Researcher: The target is a putative acetyltransferase from Aeoliella, possibly one domain of it.

Target sequence: MSEITIRQVDLANPKEVEALVAMIDAYAQHEMGGGRPLPTEVREVLGERFAAHPASLAWIAWLDDQPVGGLVAFWCFSTFSARSRINIHDISVVDGHRNQGIGRKLIEAVEDYARRTDCCSITLEVRGDNLRGRHLYQKCGFQGPTDWSPPESMVFWKKSLS

Starting binder: MLKYLRAYAIRLAGNREMVKALPPDSPLLEAIKEQGEKIEKRLKKFEKEAPGANIDKKEFKRLKKLVKKRLKELFDALEEKEEEARRQ

Computed backbone of the complex, before any changes:
Amino acid sequence: MSEITIRQVDLANPKEVEALVAMIDAYAQHEMGGGRPLPTEVREVLGERFAAHPASLAWIAWLDDQPVGGLVAFWCFSTFSARSRINIHDISVVDGHRNQGIGRKLIEAVEDYARRTDCCSITLEVRGDNLRGRHLYQKCGFQGPTDWSPPESMVFWKKSLS
Amino acid sequence: MLKYLRAYAIRLAGNREMVKALPPDSPLLEAIKEQGEKIEKRLKKFEKEAPGANIDKKEFKRLKKLVKKRLKELFDALEEKEEEARRQ
């Protein structure tokens, strides 16, 4: 049995970018991602437009040659700290591979990157009805409001770095 | 090939502006430099592949020229920041 390996996506490598796009599309089909595939016109340009974005970042979790999870993030700015931070935009794990620590490993990878680049925090938005995501993020040290009304609303959570 | 060359040209221009705005001691400068180096290596691979590829060769030549120019501009901006850091 091969071990899960987390690697940062080389945005200058079209094969890796297209693997990332496939993961995003699979997540879009998940209930938490909207339950539908990406529109064809979006799917066709997402890779190049993501690679063109100067602040885009991504990681893929690999089981051998198979992507089994992904994380999309962006370099951002914290106005109250006047420092950089990284916002995690998407995290997804393929259904058959949950409860194997993949989500945690992806978050740890972006956290390590954020610390190496002197970011003050990492942030994300979480839906109230995403119980697995809430549990994962709390265990990883993210903090924020816990009052969702309605349950599908999103709240901003943050992990401060030292 | 061609759509990614366009993407790299856009990214490099944005990265150059980020470099100009960052403090000379920012660790983000090294991350940007590494991304630029990866784009440079990818361009060399595309140059090897282009003669045998089913692509608009005139457009490839134009985009290659643009990406090379923007790589130079990015690396020049990074070098200026490194010199600024050494003076401080």

Modeller: Every structure here, and every gain, loss or tie in binding, is computed rather than measured.

Researcher: If we change the binder's Asn15 to Gln, should we expect an improvement?

Modeller: Yes, one is expected, and this becomes the running best. Asn15, in the first helix, hydrogen-bonds to the backbone of the target's loop residue Pro54. Gln keeps that bond and also rests against the proline, probably thanks to its extra methylene.

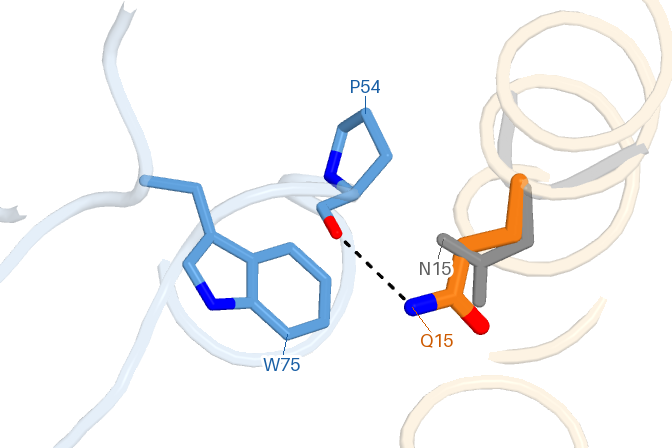
Asn15 to Gln near Pro54 and Trp75, with the old side chain gray, the new one orange and target residues blue. Throughout, dashed lines are the polar contacts of just the one model drawn; a bond that most other predictions lack is treated as absent in the text.

Researcher: Is the running best improved by Gly14 to Asp, next door?

Modeller: It appears not; predicted binding worsens. Asp presses against the target's Pro54, which Gly only grazed, but binder Arg11 loses backbone hydrogen bonds to Ala52 and Ser56, and binder Ala7 leaves Ala51. The added side chain may nudge the helix out of place.

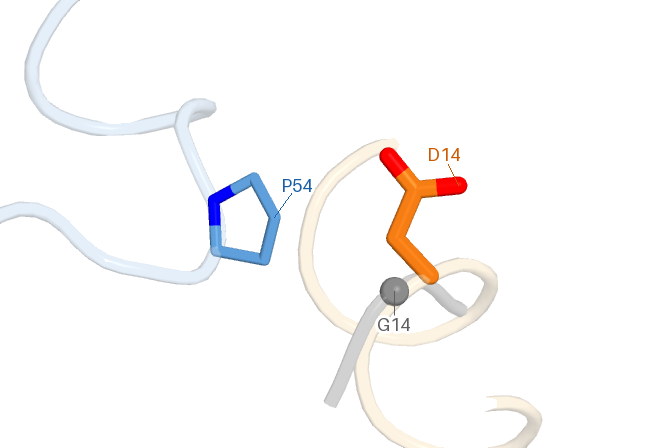
Gly14 to Asp beside the target's Pro54.

Researcher: Is the Arg42 to Met variant predicted to bind more strongly?

Modeller: No, it appears comparable, so Arg stays. From the second helix, both lie along the target's Ala12, Asn13 and Pro14. Met gives up the hydrogen bond to Ala12's backbone, suggesting that this bond is dispensable.

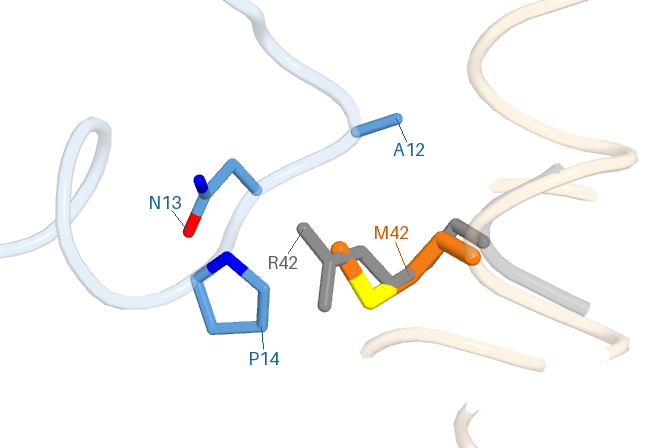
Arg42 to Met by the target's Ala12, Asn13 and Pro14.

Researcher: Would you expect Ile10 to Val to help the binder engage?

Modeller: No, modelled engagement seems unaffected, and Ile stays. Val is a carbon shorter but still reaches from the first helix to the target's Ala52.

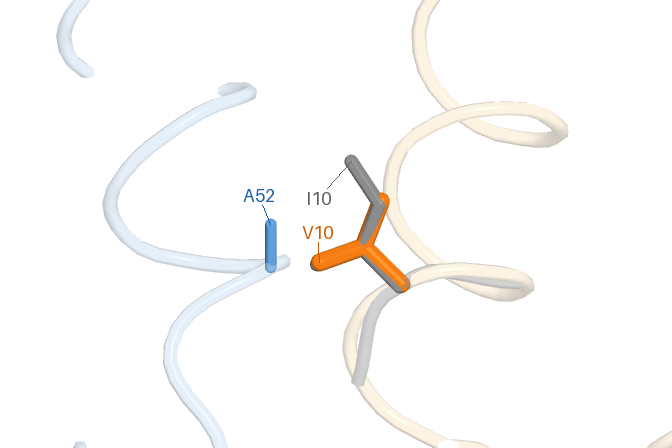
Ile10 to Val next to the target's Ala52.

Researcher: If we introduce Ala31 to Leu, Lys38 to Pro and Ile39 to Thr, should we expect an improvement?

Modeller: No, expect a steep decline, with no reliable placement of the binder. The original second-helix residues touch the target's Tyr113, Asp10 and, faintly, Ala12, respectively. Proline tends to break helices, but this design cannot single it out.

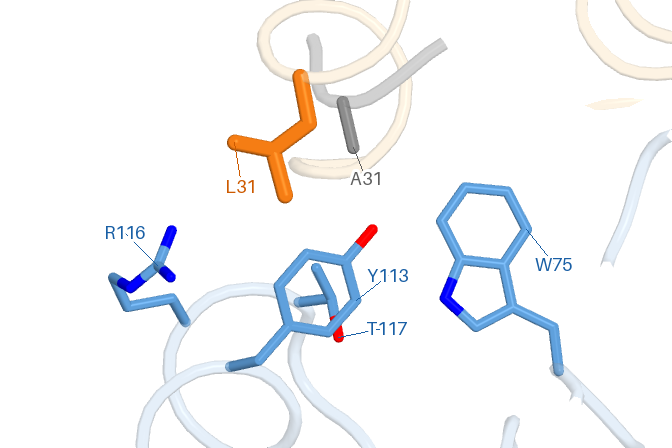
Ala31 to Leu amid the target's Trp75, Tyr113, Arg116 and Thr117.

Researcher: Is the binder improved by Arg42 to Glu?

Modeller: It appears not; predicted binding falls sharply and the arrangement becomes uncertain. Met was tolerated, so losing the positive charge is unlikely to be the whole cause. A shorter, acidic side chain may cover the target's Ala12 to Pro14 poorly.

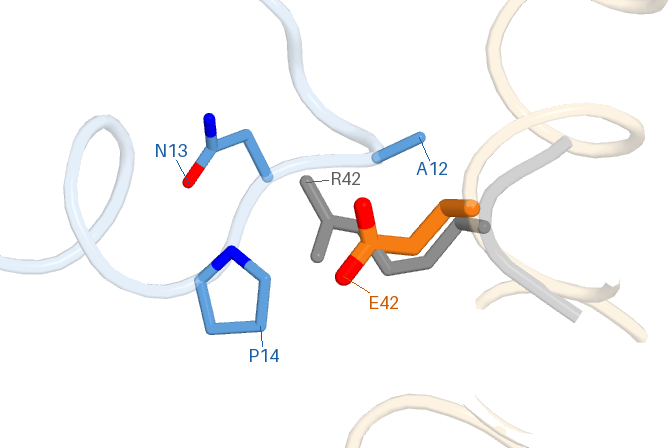
Arg42 to Glu near the target's Ala12, Asn13 and Pro14.

Researcher: Is Arg42 to Ile predicted to bind more strongly?

Modeller: No, it appears far weaker, with no dependable bound structure. Ile is hydrophobic like Met, but shorter and branched near the backbone. I infer that reach and flexibility matter along this stretch of the target.

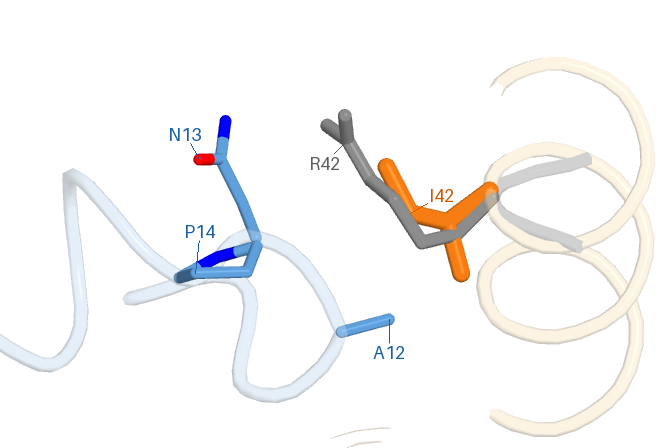
Arg42 to Ile, with the target's Ala12, Asn13 and Pro14.

Researcher: Would you expect Lys3 to Phe, Ala7 to Thr and Lys38 to Ser to help together?

Modeller: No, they should hinder engagement severely, and no convincing complex emerges. In the running best, Lys3 meets the target's Glu48, Lys38 meets Asp10, and Ala7 nestles against helical Glu48, Ala51 and Ala52. Crowding at position 7 or the loss of lysines near acids could each contribute.

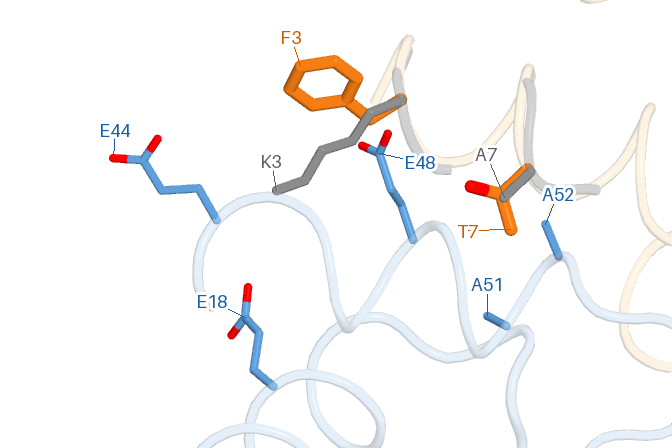
Ala7 to Thr and Lys3 to Phe near the target's Glu18, Glu44, Glu48, Ala51 and Ala52.

Researcher: If we introduce Lys38 to Glu alone, should we expect an improvement?

Modeller: No, expect a large decline. Lys rests against the target's loop residue Asp10, whereas Glu puts a negative charge beside that acid. Repulsion is the likely cause.

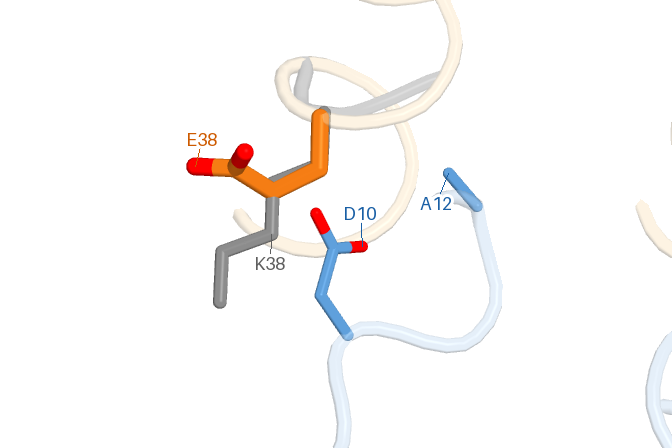
Lys38 to Glu by the target's Asp10 and Ala12.

Researcher: Is the binder improved by Tyr4 to Leu?

Modeller: It appears not; predicted binding is much worse, and the binder's position is unresolved. Tyr4, in the first helix, sits among the target's Pro14, Val17, Gly47, Glu48 and Ala51 and hydrogen-bonds to Glu18. Leu has neither the broad ring nor the hydroxyl, and either loss could matter.

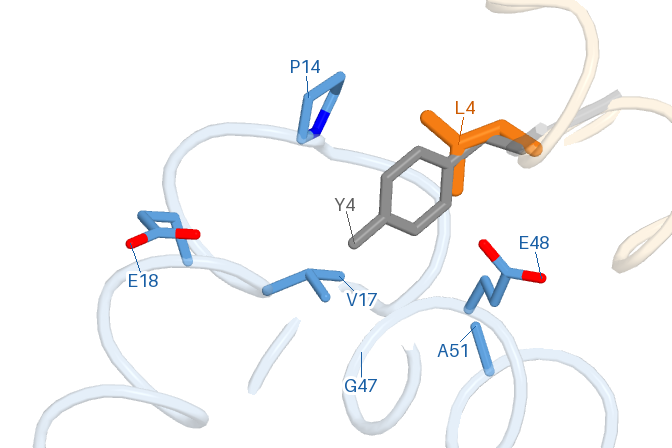
Tyr4 to Leu among the target's Pro14, Val17, Glu18, Gly47, Glu48 and Ala51.

Researcher: Is the Lys38 to Leu variant predicted to bind more strongly?

Modeller: No, it appears comparable, and Lys stays. Leu keeps the contact with the target's Asp10. Taken with the Glu result, this suggests that avoiding a negative charge matters more than supplying a positive one.

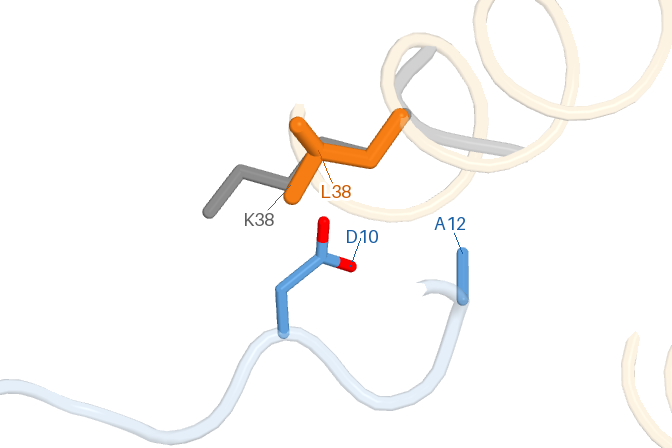
Lys38 to Leu beside the target's Asp10 and Ala12.

Researcher: Would you expect Ala31 to Gly, Gln35 to Glu and Arg42 to Tyr to help?

Modeller: No, they should hinder engagement greatly. Tyr retains contact with the target's Ala12 to Pro14, hydrogen-bonding to Asn13 instead of Ala12. But position 31 leaves Tyr113, and position 35 loses its faint touch on Leu57. Binder Gln15 and Met18 also stop nestling against Pro54, and Met18 leaves Trp75. The interface seems to loosen, though no one substitution can be blamed.

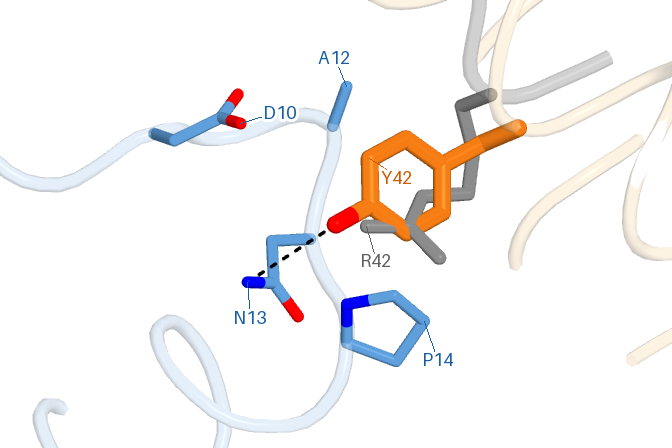
Arg42 to Tyr near the target's Asp10, Ala12, Asn13 and Pro14.

Researcher: If we introduce Leu22 to Gln, should we expect an improvement?

Modeller: Yes, one is expected, making this the running best. Leu22, in the loop between the binder's helices, has no lasting target contact. Gln just brushes the target's Ser84, while binder Leu28 loses Thr117. These contacts do not explain the gain.

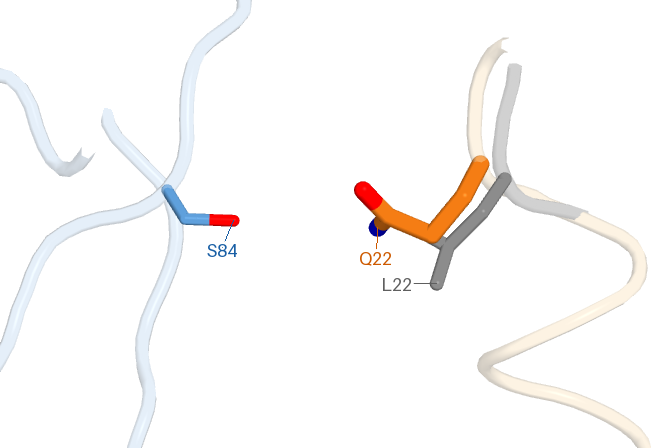
Leu22 to Gln near the target's Ser84.

Researcher: Is that design improved by Lys20 to Leu, Leu28 to Met and Phe46 to Trp?

Modeller: It appears so in the predictions, and all three join the running best. Position 20 has no steady target contact either way. In the second helix, Met28 keeps Leu's contact with the target's strand residue Trp75, and the larger Trp46 rests on Pro14, which Phe only skimmed. Binder Arg42 leaves Pro14, while binder Tyr8 gains contact with Leu11 and a hydrogen bond to its backbone. Aromatic rings suit proline, but the credit cannot be divided.

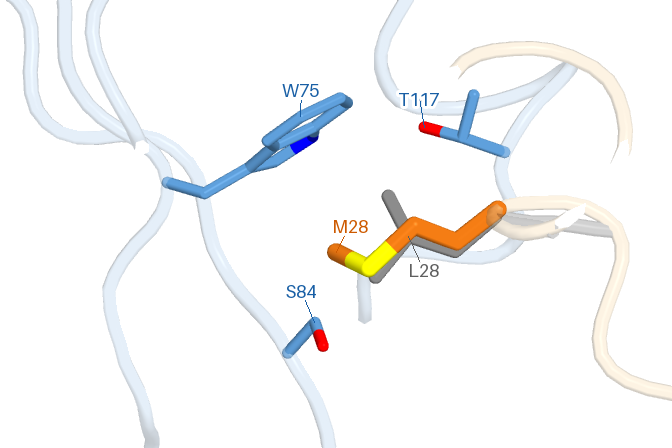
Leu28 to Met by the target's Trp75, Ser84 and Thr117.

Researcher: Is a variant with Lys3 to Val, Met18 to Phe and Lys38 to Ala predicted to bind more strongly?

Modeller: No, it appears much weaker. Val still touches the target's Glu48 but cannot form Lys3's salt bridge. Phe loses Met18's hold on Pro54 and Trp75, and Ala only grazes Asp10 and Ala12. Binder Arg42 regains Pro14, but Tyr8 loses its close fit with Leu11, and Arg11 and Gln15 lose hydrogen bonds to the target's backbone. Any of these losses may contribute.

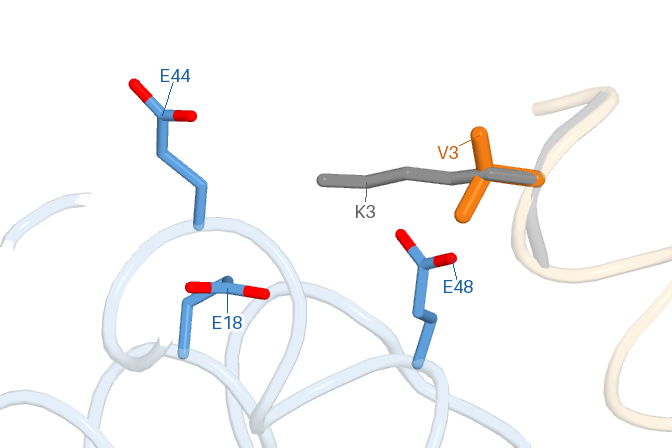
Lys3 to Val near the target's Glu18, Glu44 and Glu48.

Researcher: Would you expect Ala7 to Val, Arg11 to Met and Met28 to Asn to help?

Modeller: No, they should hinder engagement badly, leaving no trustworthy fit. Arg11, in the first helix, hydrogen-bonds to the backbone of the target's Ala51, Ala52, His53 and Ser56, and to Ser56's side chain. Met lacks Arg's side-chain donors, Val may crowd Ala7's spot, and polar Asn may suit the target's Trp75 poorly. These effects are not separable.

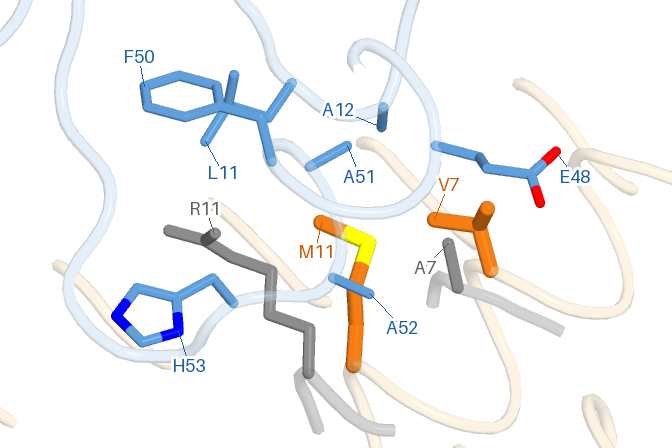
Arg11 to Met and Ala7 to Val near the target's Leu11, Ala12, Glu48 and Phe50 to His53.

Researcher: If we introduce Arg11 to Trp alone, should we expect an improvement?

Modeller: No, expect a large decline. Trp touches only the target's Ala52, and the hydrogen-bond network disappears. Binder Gln35 gains a bond to Asp10, but Tyr8 slips from Leu11, and Gln15 and Met18 no longer lie against Pro54. A rigid ring apparently cannot replace Arg's reach and multiple donors.

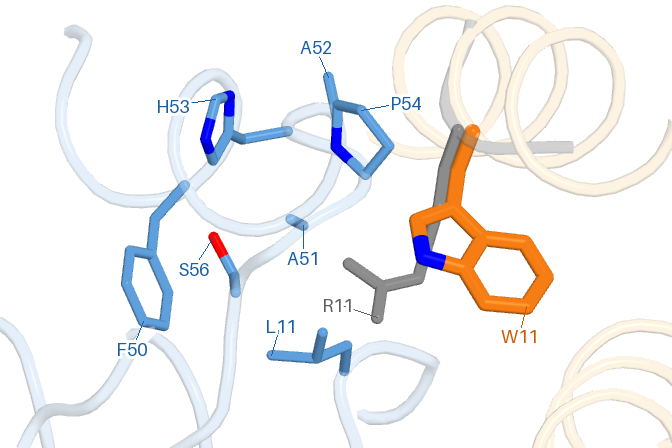
Arg11 to Trp near the target's Leu11, Phe50 to Pro54, and Ser56.

Researcher: Which design is best overall?

Modeller: The one combining Asn15 to Gln, Lys20 to Leu, Leu22 to Gln, Leu28 to Met and Phe46 to Trp. It is predicted to bind far better than the start, with a confidently modelled interface.

Final binder: MLKYLRAYAIRLAGQREMVLAQPPDSPMLEAIKEQGEKIEKRLKKWEKEAPGANIDKKEFKRLKKLVKKRLKELFDALEEKEEEARRQ

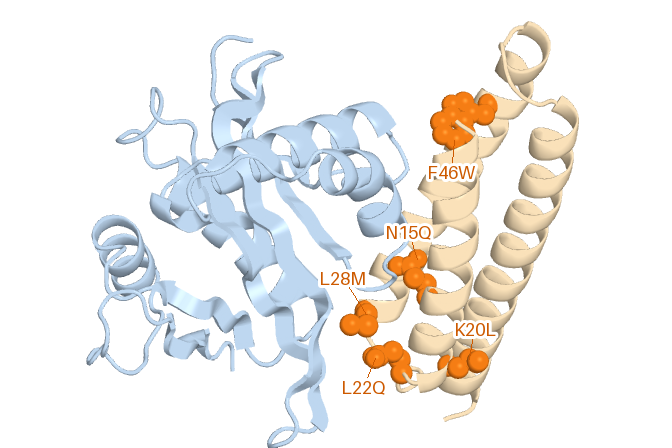
The final complex, with the target pale blue, the binder pale orange and side chains that differ from the start as orange spheres.

Researcher: What does this target want from a binder?

Modeller: In the binder's first helix, the predictions favor Tyr4 for its ring and hydroxyl, Arg11 for bonding to the target's backbone around Ala51 to Ser56, and Gln15 against Pro54. Position 10 accepts Ile or Val. In the second helix, they favor a long, flexible Arg or Met at 42, and Lys or Leu at 38. Gln is preferred to Leu at loop position 22, for unclear reasons.

Support is weaker for Lys3 by the target's Glu48, small Ala7 and Ala31, Met18 and Met28 by Trp75, and Trp46 on Pro14, since these change only in groups. Binder Tyr8 along Leu11 and Ala12, and Glu34's salt bridge with Arg116, go untested.

The predictions argue against an acid at binder positions 14, 38 or 42, Ile at 42, and giving up Tyr4 or Arg11 for a hydrophobic replacement.